# Changing a nanobody against sigma-70

The target is RNA polymerase subunit sigma-70 from Alphaproteobacteria.

Target sequence: MTGRIAKSPPAGRLYDELLVTLVQAGDRRAGERLAARWQPRLARTARRLLGDDEAALGVVQEAWLSILRGIGSLRDPSRFAPWAFGILRRRCADHIRKAQSARRHSGECTQEPIVAAMADEALAIREAFAALPADQRLAAQLFFVEGLTLAEIAEVQEVPVGTAKTRLFHARRKLKAALIGDDT

Starting nanobody, numbered sequentially rather than by an antibody scheme: EVQLVESGGGLVQPGRSLTLSCAASGFTFNLYEEGWYRQAPGKQRELVALIVNWVTKYADSVKGRFTISRDNAKNSIYLQMNSLRPEDTALYYCAKALLSRGTPDGEEYQYWGQGTQVTVSS

Modelled complex:
């Protein structure tokens, strides 16, 4: 029986599915390969959300521990992407909450992040994303940089697809205005 | 038959180093969290270090001094303990948890070794 064939997912998605399946079966080399592929994605998403390279690295390490502890419970390996970014989102949210609490308890001290020197275009992109509300920033990061679908973004953010679509609509408009000057 | 056997404990002077080993046998091909725990007299057992594949985590009291590692060929984990202090004196346990579907969160280790004593004293 040949069912209808959906369009093939990108080759990287299929390879990630294989790697996840092998990791679930205890293959340690598959785990190293999965990490090599996914570390840059998780790291740049965390940096986008946190604006602090050191905080992002720490949060990503915590996310990996959670990913590996939970990967055996992931019933559908094809859902690894939204599942992993969901874990990262929650770890970033926990970090932000702790940092806000620490600032209140520490009094008046406010520290600005130290930004490494960047090319002008990369700095403009970073600043445009930083101006977005956090929920819109993550939606835009996941859609434009990480290539997730609206349904997957909705899964990551634990919201209805319509909410994810609205977040992306506002994020797209704001990014376009900031980077291209399309506001007229 | 599943077994974890620790070795490498002993009496050492403060500031010295010691390497603990934990040999595992009888384990099937699966995803495991593995770690070192310690218990001093009159105290609760505490995590020292854990490893899952390449991801490691350390107790704050040992960060920078202790290193966990794994030798896949020997199915063994190690704890390199540098700059030992009297407060590191404890019975050290090797532990493993199966991380397959339906396994409880990682604080419930299913397999424990018998422990190896580490004593740091002048």
């Amino acid at each position: 029986m040949t069912g209808r064939i959906a369009k093939s997912p990108p080759a990287g998605r299929l390879y990630d599915e294989l790697l996840v399946t092998l990791v679930q079966a205890g293959d340690r080399r598959a785990g190293e390969r999965l990490a090599a592929r996914w570390q840059p994605r998780l790291a740049r998403t965390a940096r986008r959300l946190l604006g602090d390279d050191e905080a992002a690295l720490g949060v990503v390490q915590e996310a990996w521990l959670s990913i590996l502890r939970g990967i055996g419970s992931l019933r559908d390996p094809s859902r690894f992407a939204p599942w992993a970014f969901g874990i990262l989102r929650r770890r970033c949210a926990d970090h932000i909450r702790k940092a806000q609490s620490a600032r209140r308890h520490s009094g008046e001290c406010t520290q600005e992040p130290i930004v490494a020197a960047m090319a002008d275009e990369a700095l403009a992109i970073r600043e445009a994303f930083a101006a977005l509300p956090a929920d819109q920033r993550l939606a835009a990061q996941l859609f434009f940089v990480e290539g997730l679908t609206l349904a997957e973004i909705a899964e990551v953010q634990e919201v209805p697809v319509g909410t994810a679509k609205t977040r992306l609509f506002h994020a797209r408009r704001k990014l376009k205005a900031a980077l291209i000057g399309d506001d007229t | 038959e599943v077994q974890l056997v620790e070795s490498g404990g002993g009496l050492v002077q403060p500031g010295r180093s010691l390497t603990l080993s934990c040999a595992a046998s009888g384990f099937t091909f699966n995803l495991y969290e593995e770690g070192w725990y310690r218990q001093a007299p009159g105290k609760q057992r505490e995590l020292v270090a854990l490893i899952v594949n390449w991801v490691t985590k350390y107790a704050d009291s040992v960060k920078g001094r202790f290193t966990i590692s794994r030798d896949n060929a020997k199915n063994s984990i190690y704890l390199q303990m540098n700059s030992l202090r009297p407060e590191d004196t404890a019975l050290y346990y090797c532990a493993k948890a199966l991380l397959s579907r339906g396994t409880p969160d990682g604080e419930e280790y299913q397999y424990w070794g018998q422990g190896t004593q580490v004593t740091v004293s002048s």

Every structure and outcome here is a computer prediction, with nothing measured in a lab.

## Trial 1

Problem: The binder's E33, in CDR1, forms a salt bridge with target R69, while its N53, in CDR2, grazes target R28, G31 and L68. Is E33→Y with N53→T likely to strengthen binding?

Solution: No, it probably weakens it, so the starting design remains the template, our best so far. The variant cannot be placed reliably. Losing the charge that pairs with target R69 may explain this, although neither change is tested alone.

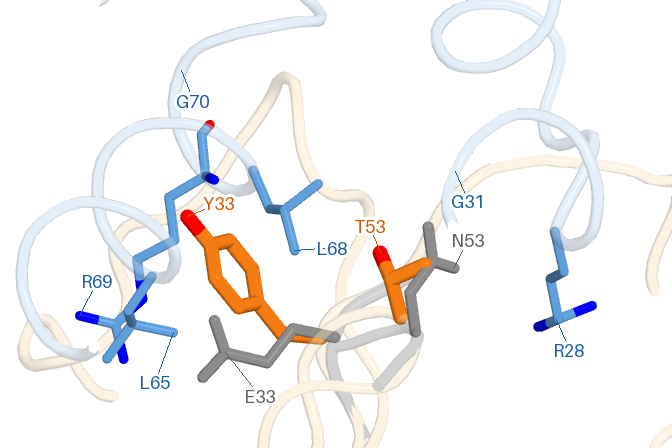
N53→T and E33→Y are overlaid on the template's pose near target R28, L68 and R69, with old side chains gray, new ones orange and target residues blue. In every panel, a dashed line is a polar contact in that particular model; the description keeps to bonds found in a majority of the models.

## Trial 2

Problem: In CDR1, N30 brushes target A25 and G26, and L31 brushes target V23, G26, L68 and I71. CDR2's W54 rests against target G31, A35, W64 and L68, while CDR3's R101 meets target G72 and hydrogen-bonds to target L74's backbone. If N30→G, L31→P, W54→F and R101→G were the only differences from the template, would binding remain the same?

Solution: No, it is predicted to fall sharply. No dependable pose emerges. Proline and glycine can alter loop shape, but the blame cannot be assigned.

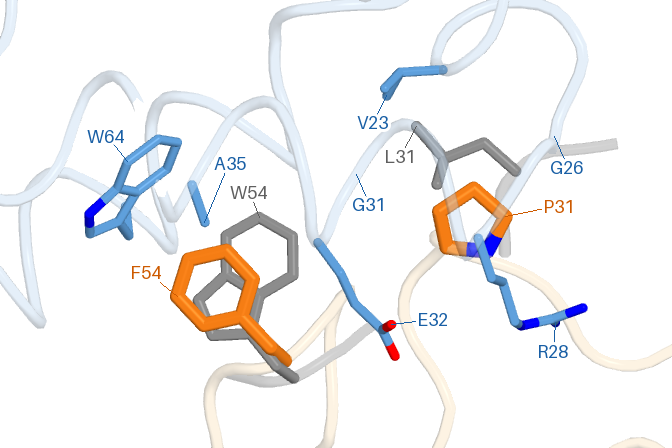
W54→F and L31→P are overlaid on the template's pose near target V23, G26, A35 and W64.

## Trial 3

Problem: Take N30→G alone, at the CDR1 position skimming target A25 and G26. Pick the word for its binding: stronger or weaker?

Solution: Much stronger, in the prediction, and this becomes the template. G30 keeps the same light contacts, while framework N72 now meets target R28. Glycine's backbone freedom may let CDR1 settle more comfortably.

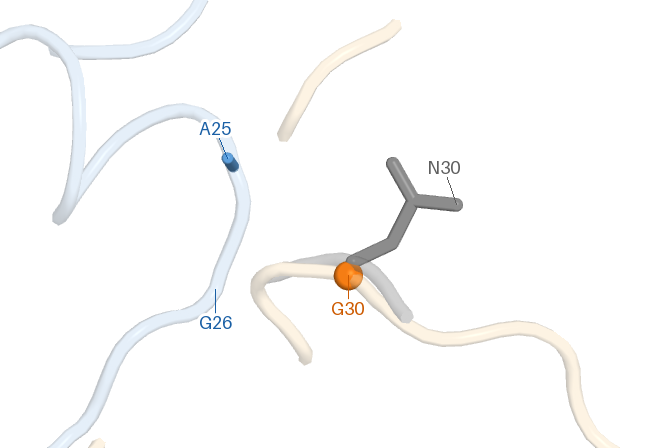
N30→G is shown beside target A25 and G26.

## Trial 4

Problem: CDR1's F29 lies against target A25 and G26, and E33 pairs with target R69. CDR2's V52 contacts target L68, while CDR3's G106 has no lasting partner. Are F29→I, E33→D, V52→Y and G106→S together likely to strengthen binding?

Solution: No, they probably weaken it greatly. The binder adopts a different pose, with Y52 grazing target F143 and F144 and the other three holding no contact. Tyrosine may crowd the original site, or aspartate may be too short for the salt bridge.

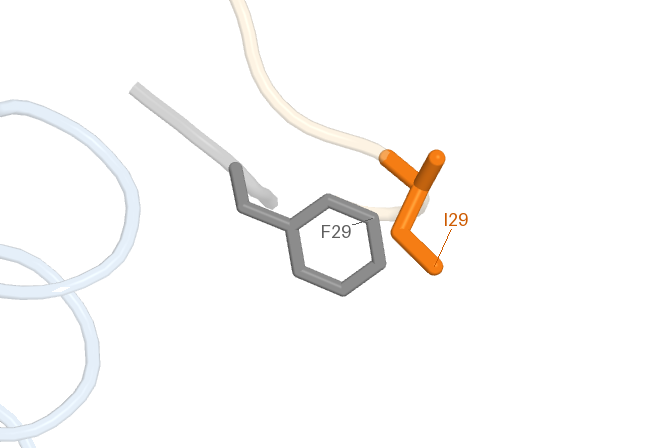
F29→I is shown with the old binder overlaid on the new pose and no target residue close enough to draw.

## Trial 5

Problem: CDR2's L50 sits against target L65, and CDR3's L99 against target R69. With only L50→W and L99→P, would binding remain the same?

Solution: No, a steep decrease is predicted, with no trustworthy pose. Tryptophan could overfill the space beside target L65, and proline could distort CDR3.

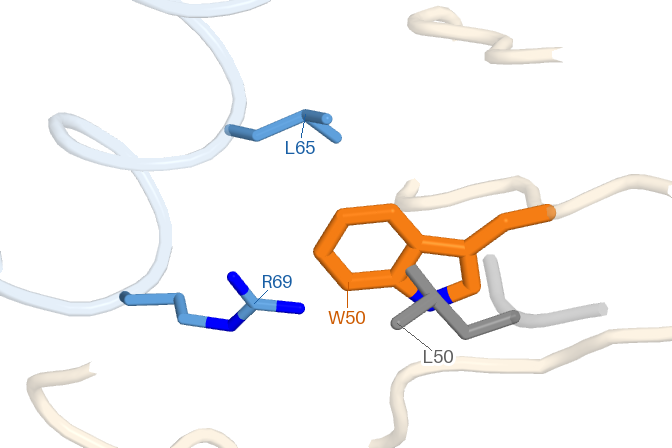
L50→W is shown with target L65 and R69.

## Trial 6

Problem: CDR1's F29 leans on target A25 and G26, while CDR3's E107 has no stable contact. Is binding stronger or weaker with F29→Q and E107→V?

Solution: Stronger, as modelled, and both changes enter the template. Q29 skims target A25, G26 and D27, and V107 skims target R69. CDR3 also gains backbone hydrogen bonds from G102, T103 and P104 to target S73, R69 and S66, respectively. Better seating of this loop may explain the gain, whichever change causes it.

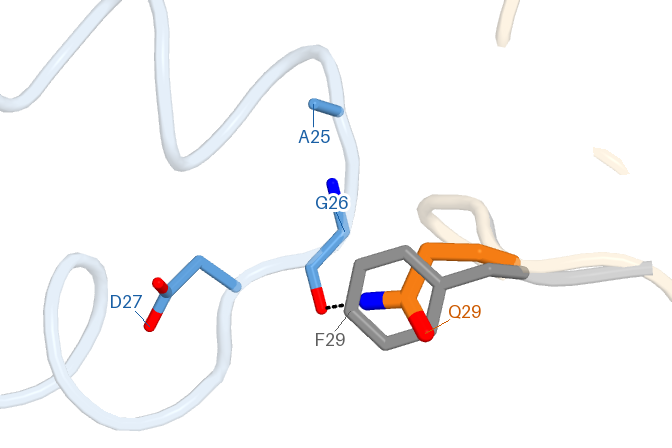
F29→Q is shown beside target A25, G26 and D27.

## Trial 7

Problem: CDR3's Q110 makes no persistent contact with the target. Is Q110→D likely to strengthen binding?

Solution: No, it is probably neutral, and the template keeps Q110. Aspartate finds no partner either, so its charge presumably adds little.

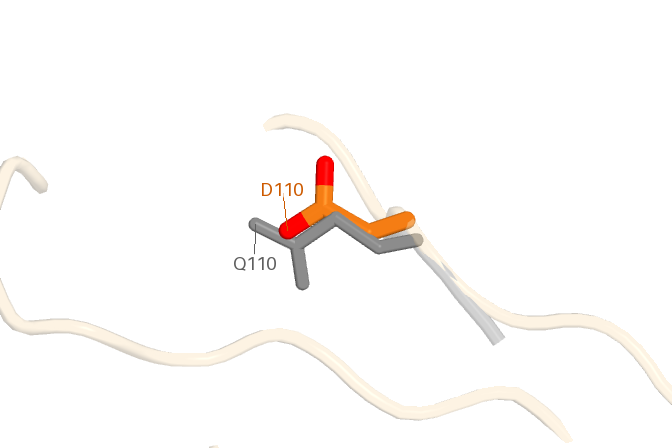
Q110→D is shown with no target residue near enough to draw.

## Trial 8

Problem: CDR2's L50 touches target L65. In CDR3, L99 touches target R69 and D105 forms a salt bridge with target R91. P104 nestles against target S66, G70 and I87, with backbone hydrogen bonds to target S66 and R91. Would binding stay the same after L50→D, L99→F, P104→A and D105→P?

Solution: No, it is expected to drop heavily. The pose is uncertain. Plausible costs include placing a charge against leucine, removing the proline ring at 104 and giving up the salt bridge.

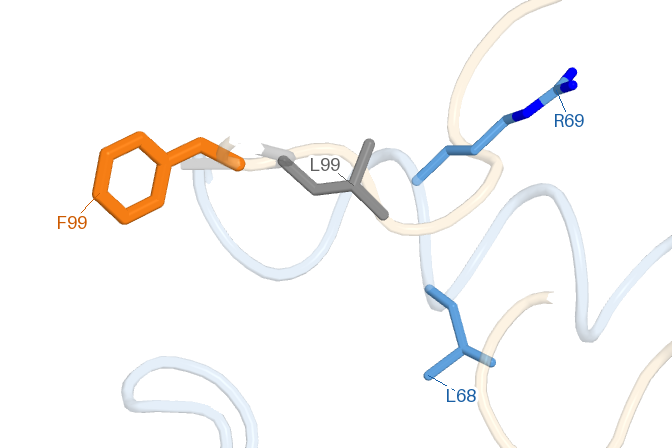
L99→F is overlaid on the template's pose beside target L68 and R69.

## Trial 9

Problem: CDR2's T56 makes a backbone hydrogen bond to target Q61. Which word fits binding after T56→V: stronger or weaker?

Solution: Neither; it is predicted to be about equal, and T56 stays. Valine keeps the bond, which does not require threonine's hydroxyl.

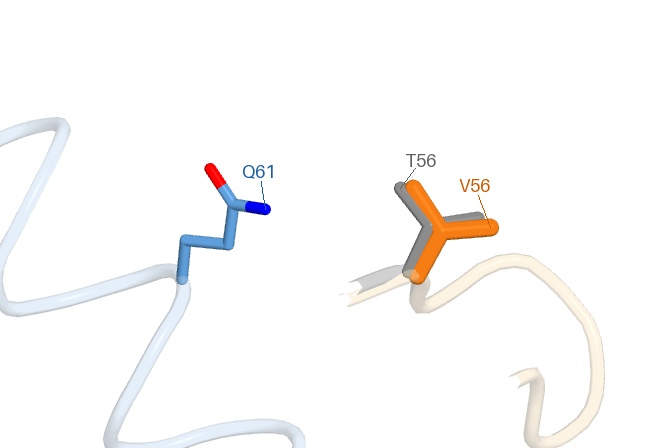
T56→V is shown next to target Q61.

## Trial 10

Problem: In CDR1, Q29 brushes target A25, G26 and D27, and E33 pairs with target R69. CDR2's V55 fits against target W64, L65 and L68, while CDR3's R101 grazes target S73. Are Q29→W, E33→Y, V55→F and R101→Q likely to strengthen binding?

Solution: No, they probably weaken it severely, and no convincing pose appears. As in trial 1, E33→Y removes a salt-bridging charge, though the added aromatic bulk could also hurt.

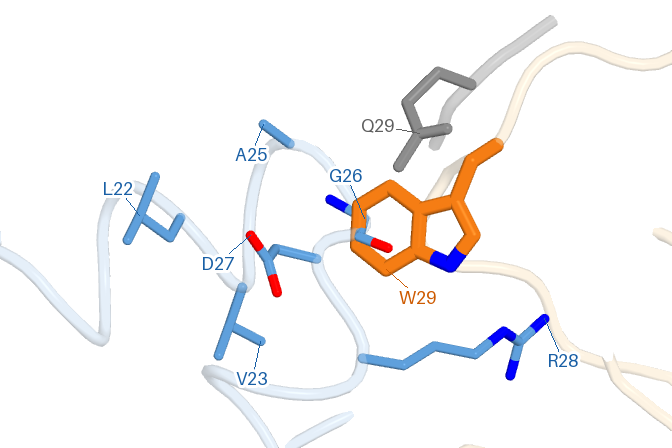
Q29→W is overlaid on the template's pose near target A25, G26 and D27.

## Trial 11

Problem: CDR3's T103 hydrogen-bonds to target R69, backbone to backbone. If T103→W were the only difference, would binding remain the same?

Solution: Yes, roughly, according to the prediction, so the template stands. W103 preserves that bond, although P104 loses its bond to target R91. The backbone seems to matter more here than the side chain.

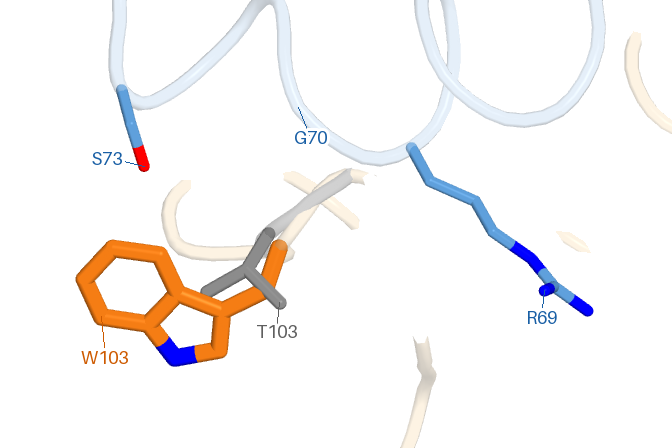
T103→W is shown with target R69, G70 and S73.

## Trial 12

Problem: CDR1's E33 pairs with target R69, CDR2's L50 and V55 together cover target W64, L65 and L68, and CDR3's P104 contacts target S66, G70, I87 and R91. Is binding stronger or weaker with E33→W, L50→D, V55→H and P104→N?

Solution: Far weaker, as computed, with the binder's placement unresolved. Removing a salt bridge while making three nonpolar contact residues polar probably undermines several parts of the interface at once.

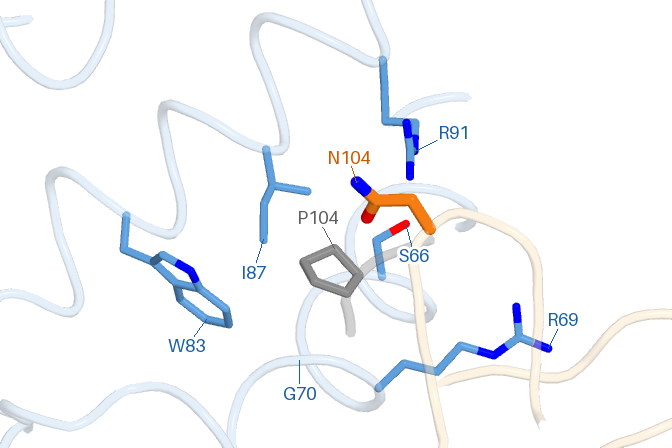
P104→N is overlaid on the template's pose near target S66, G70, I87 and R91.

## Trial 13

Problem: CDR3's L99 lies against the positively charged target R69. Is L99→E likely to strengthen binding?

Solution: No, it probably weakens it greatly. E99 contacts target L68 and R69, but no salt bridge appears. Arginine has a hydrocarbon stem as well as a charged tip, and leucine may suit that stem, whereas glutamate would shed water with little compensation.

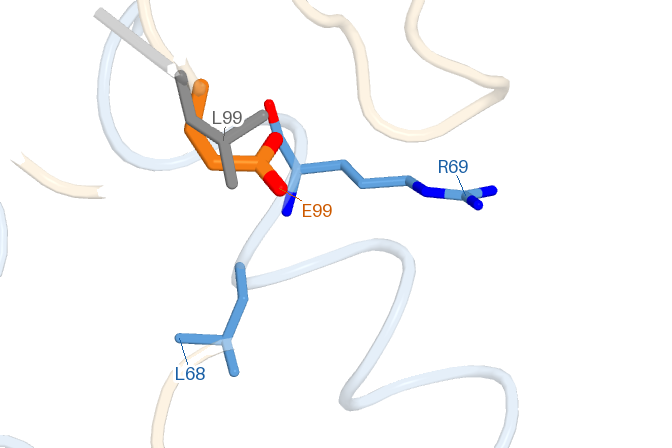
L99→E is shown against target L68 and R69.

## Trial 14

Problem: CDR1's Q29 lightly touches target A25, G26 and D27, and CDR2's N53 skims target R28, G31 and L68. Would binding be unchanged by Q29→F with N53→G?

Solution: No, it is predicted to decrease. F29 rests on target G26, but G53 loses touch. The binder's W54, V55 and N72 also lose their packing against target G31, L68 and R28, respectively. Glycine may loosen CDR2, though restoring F29 could contribute.

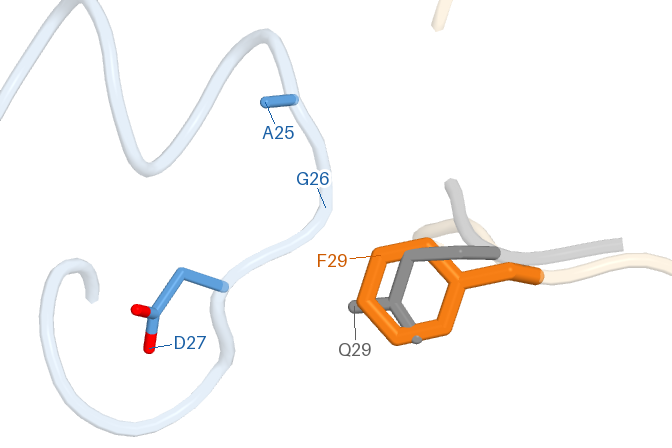
Q29→F is shown beside target A25, G26 and D27.

## Trial 15

Problem: CDR2's T56 hydrogen-bonds to target Q61. In CDR3, L99 meets target R69, G102 bonds to target S73, and P104 contacts target S66, G70, I87 and R91. Choose for T56→I, L99→I, G102→Y and P104→L together: stronger binding or weaker?

Solution: Much weaker, by prediction. Both isoleucines retain the old contacts, but Y102 now lies against target R69 and L104 disengages. T103's bond to target R69 and D105's salt bridge to target R91 vanish. This suggests that glycine, proline or both maintain CDR3's shape.

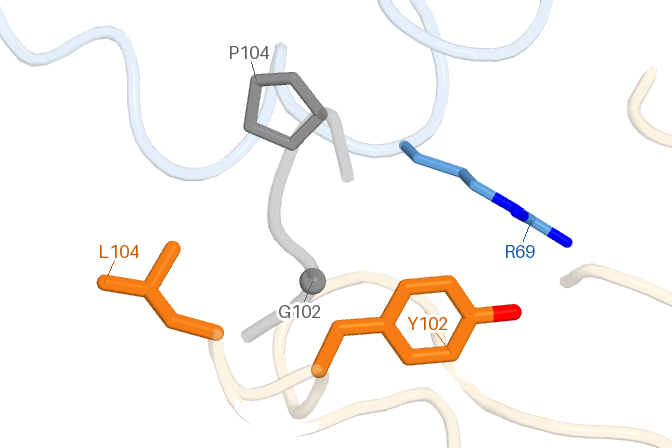
P104→L and G102→Y are shown with target R69, with the old binder overlaid on the new pose.

## Trial 16

Problem: CDR2's W54 nestles among target G31, A35, W64 and L68, while CDR3's R101 just reaches target S73. Is W54→S with R101→W likely to strengthen binding?

Solution: No, a large loss is predicted, and no pose is well supported. Serine probably leaves a hydrophobic patch uncovered, although tryptophan at 101 may carry its own cost.

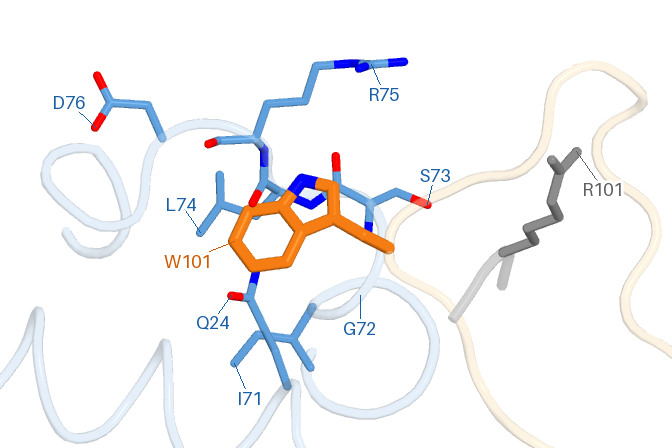
R101→W is overlaid on the template's pose near target G72, S73 and L74.

## Trial 17

Problem: In CDR2, W54 contacts target G31, A35, W64 and L68, V55 contacts target W64, L65 and L68, and K57 rests on target L65. CDR3's L98 has no regular partner. Would binding remain the same with W54→F, V55→L, K57→N and L98→D?

Solution: No, it is predicted to increase, and all four join the template. F54 and L55 keep the old partners, with F54 adding target E32. N57 only grazes target L65, and D98 remains unengaged. N53 now presses against target R28 and L68 and hydrogen-bonds to target D27's backbone.

Meanwhile, T56, N72 and D105 lose their interactions with target Q61, R28 and R91, respectively. A smaller ring beside a longer aliphatic side chain may seat CDR2 better, but no single change can take the credit.

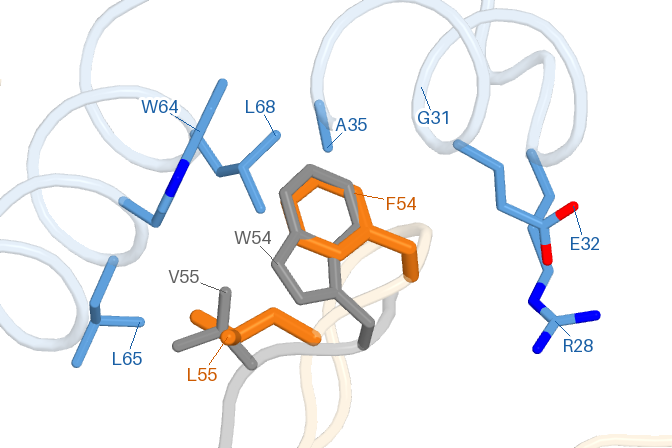
W54→F and V55→L are shown among target G31, E32, A35, W64, L65 and L68.

## Trial 18

Problem: CDR2's F54 covers target G31, E32, A35, W64 and L68, and CDR3's G102 makes a backbone hydrogen bond to target S73. Is binding stronger or weaker with F54→M and G102→Y?

Solution: Weaker, as modelled, so neither is kept. Both positions retain their contacts, and T56 regains its bond to target Q61, but T103 and P104 lose theirs to target R69 and S66. Tyrosine may disturb CDR3, or methionine may fit less snugly than a ring.

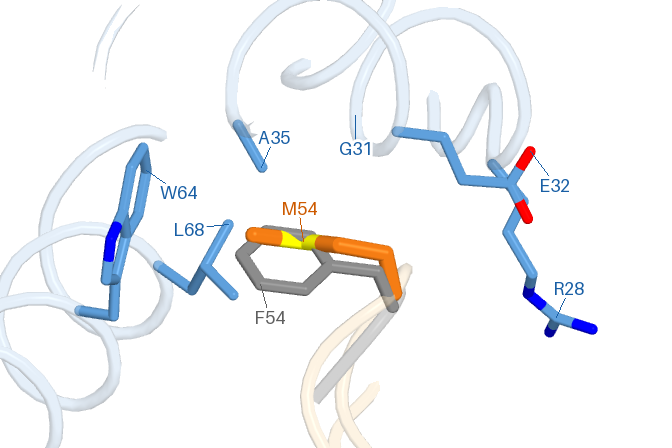
F54→M is shown among target G31, E32, A35, W64 and L68.

## What this target wants from a binder

The best design comes from trial 17, with predicted binding far stronger than the start's and a confidently modelled interface. It carries F29→Q, N30→G, W54→F, V55→L, K57→N, L98→D and E107→V.

Final sequence: EVQLVESGGGLVQPGRSLTLSCAASGFTQGLYEEGWYRQAPGKQRELVALIVNFLTNYADSVKGRFTISRDNAKNSIYLQMNSLRPEDTALYYCAKADLSRGTPDGVEYQYWGQGTQVTVSS

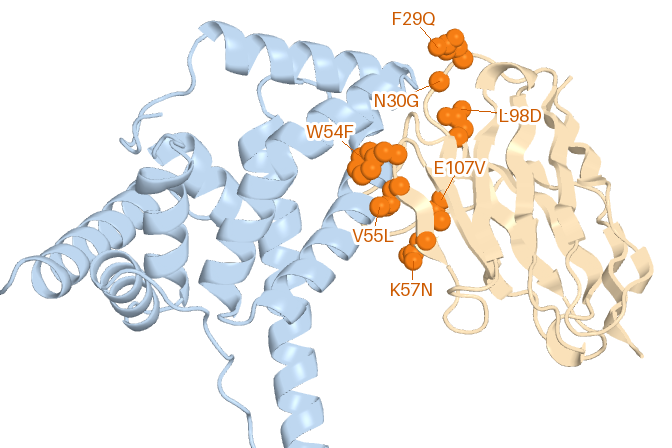
The whole final complex shows the target in pale blue and the binder in pale orange, with side chains that differ from the start as orange spheres.

The predictions favor hydrophobic cover for the target's helical W64, L65 and L68, supplied by the binder's L50, V52, F54 and L55. Nearby, they favor glycine at binder position 30, with the polar Q29 and N53 bonding to the backbone of target A25 and D27.

Around target R69, the favored binder offers a negative charge from E33, nonpolar packing from L99 and V107, and a backbone bond from T103. Its G102 and P104 appear to shape CDR3 for further bonds to target S73 and S66. Binder positions 56, 103 and 110 tolerate the single changes tried, without predicted gain.

The clearest thing to avoid is glutamate at binder position 99. With less certainty, because these changes come in groups, the predictions also disfavor replacing E33, G102 or P104, putting charge or bulk at 50, and giving up the aromatic ring at 54.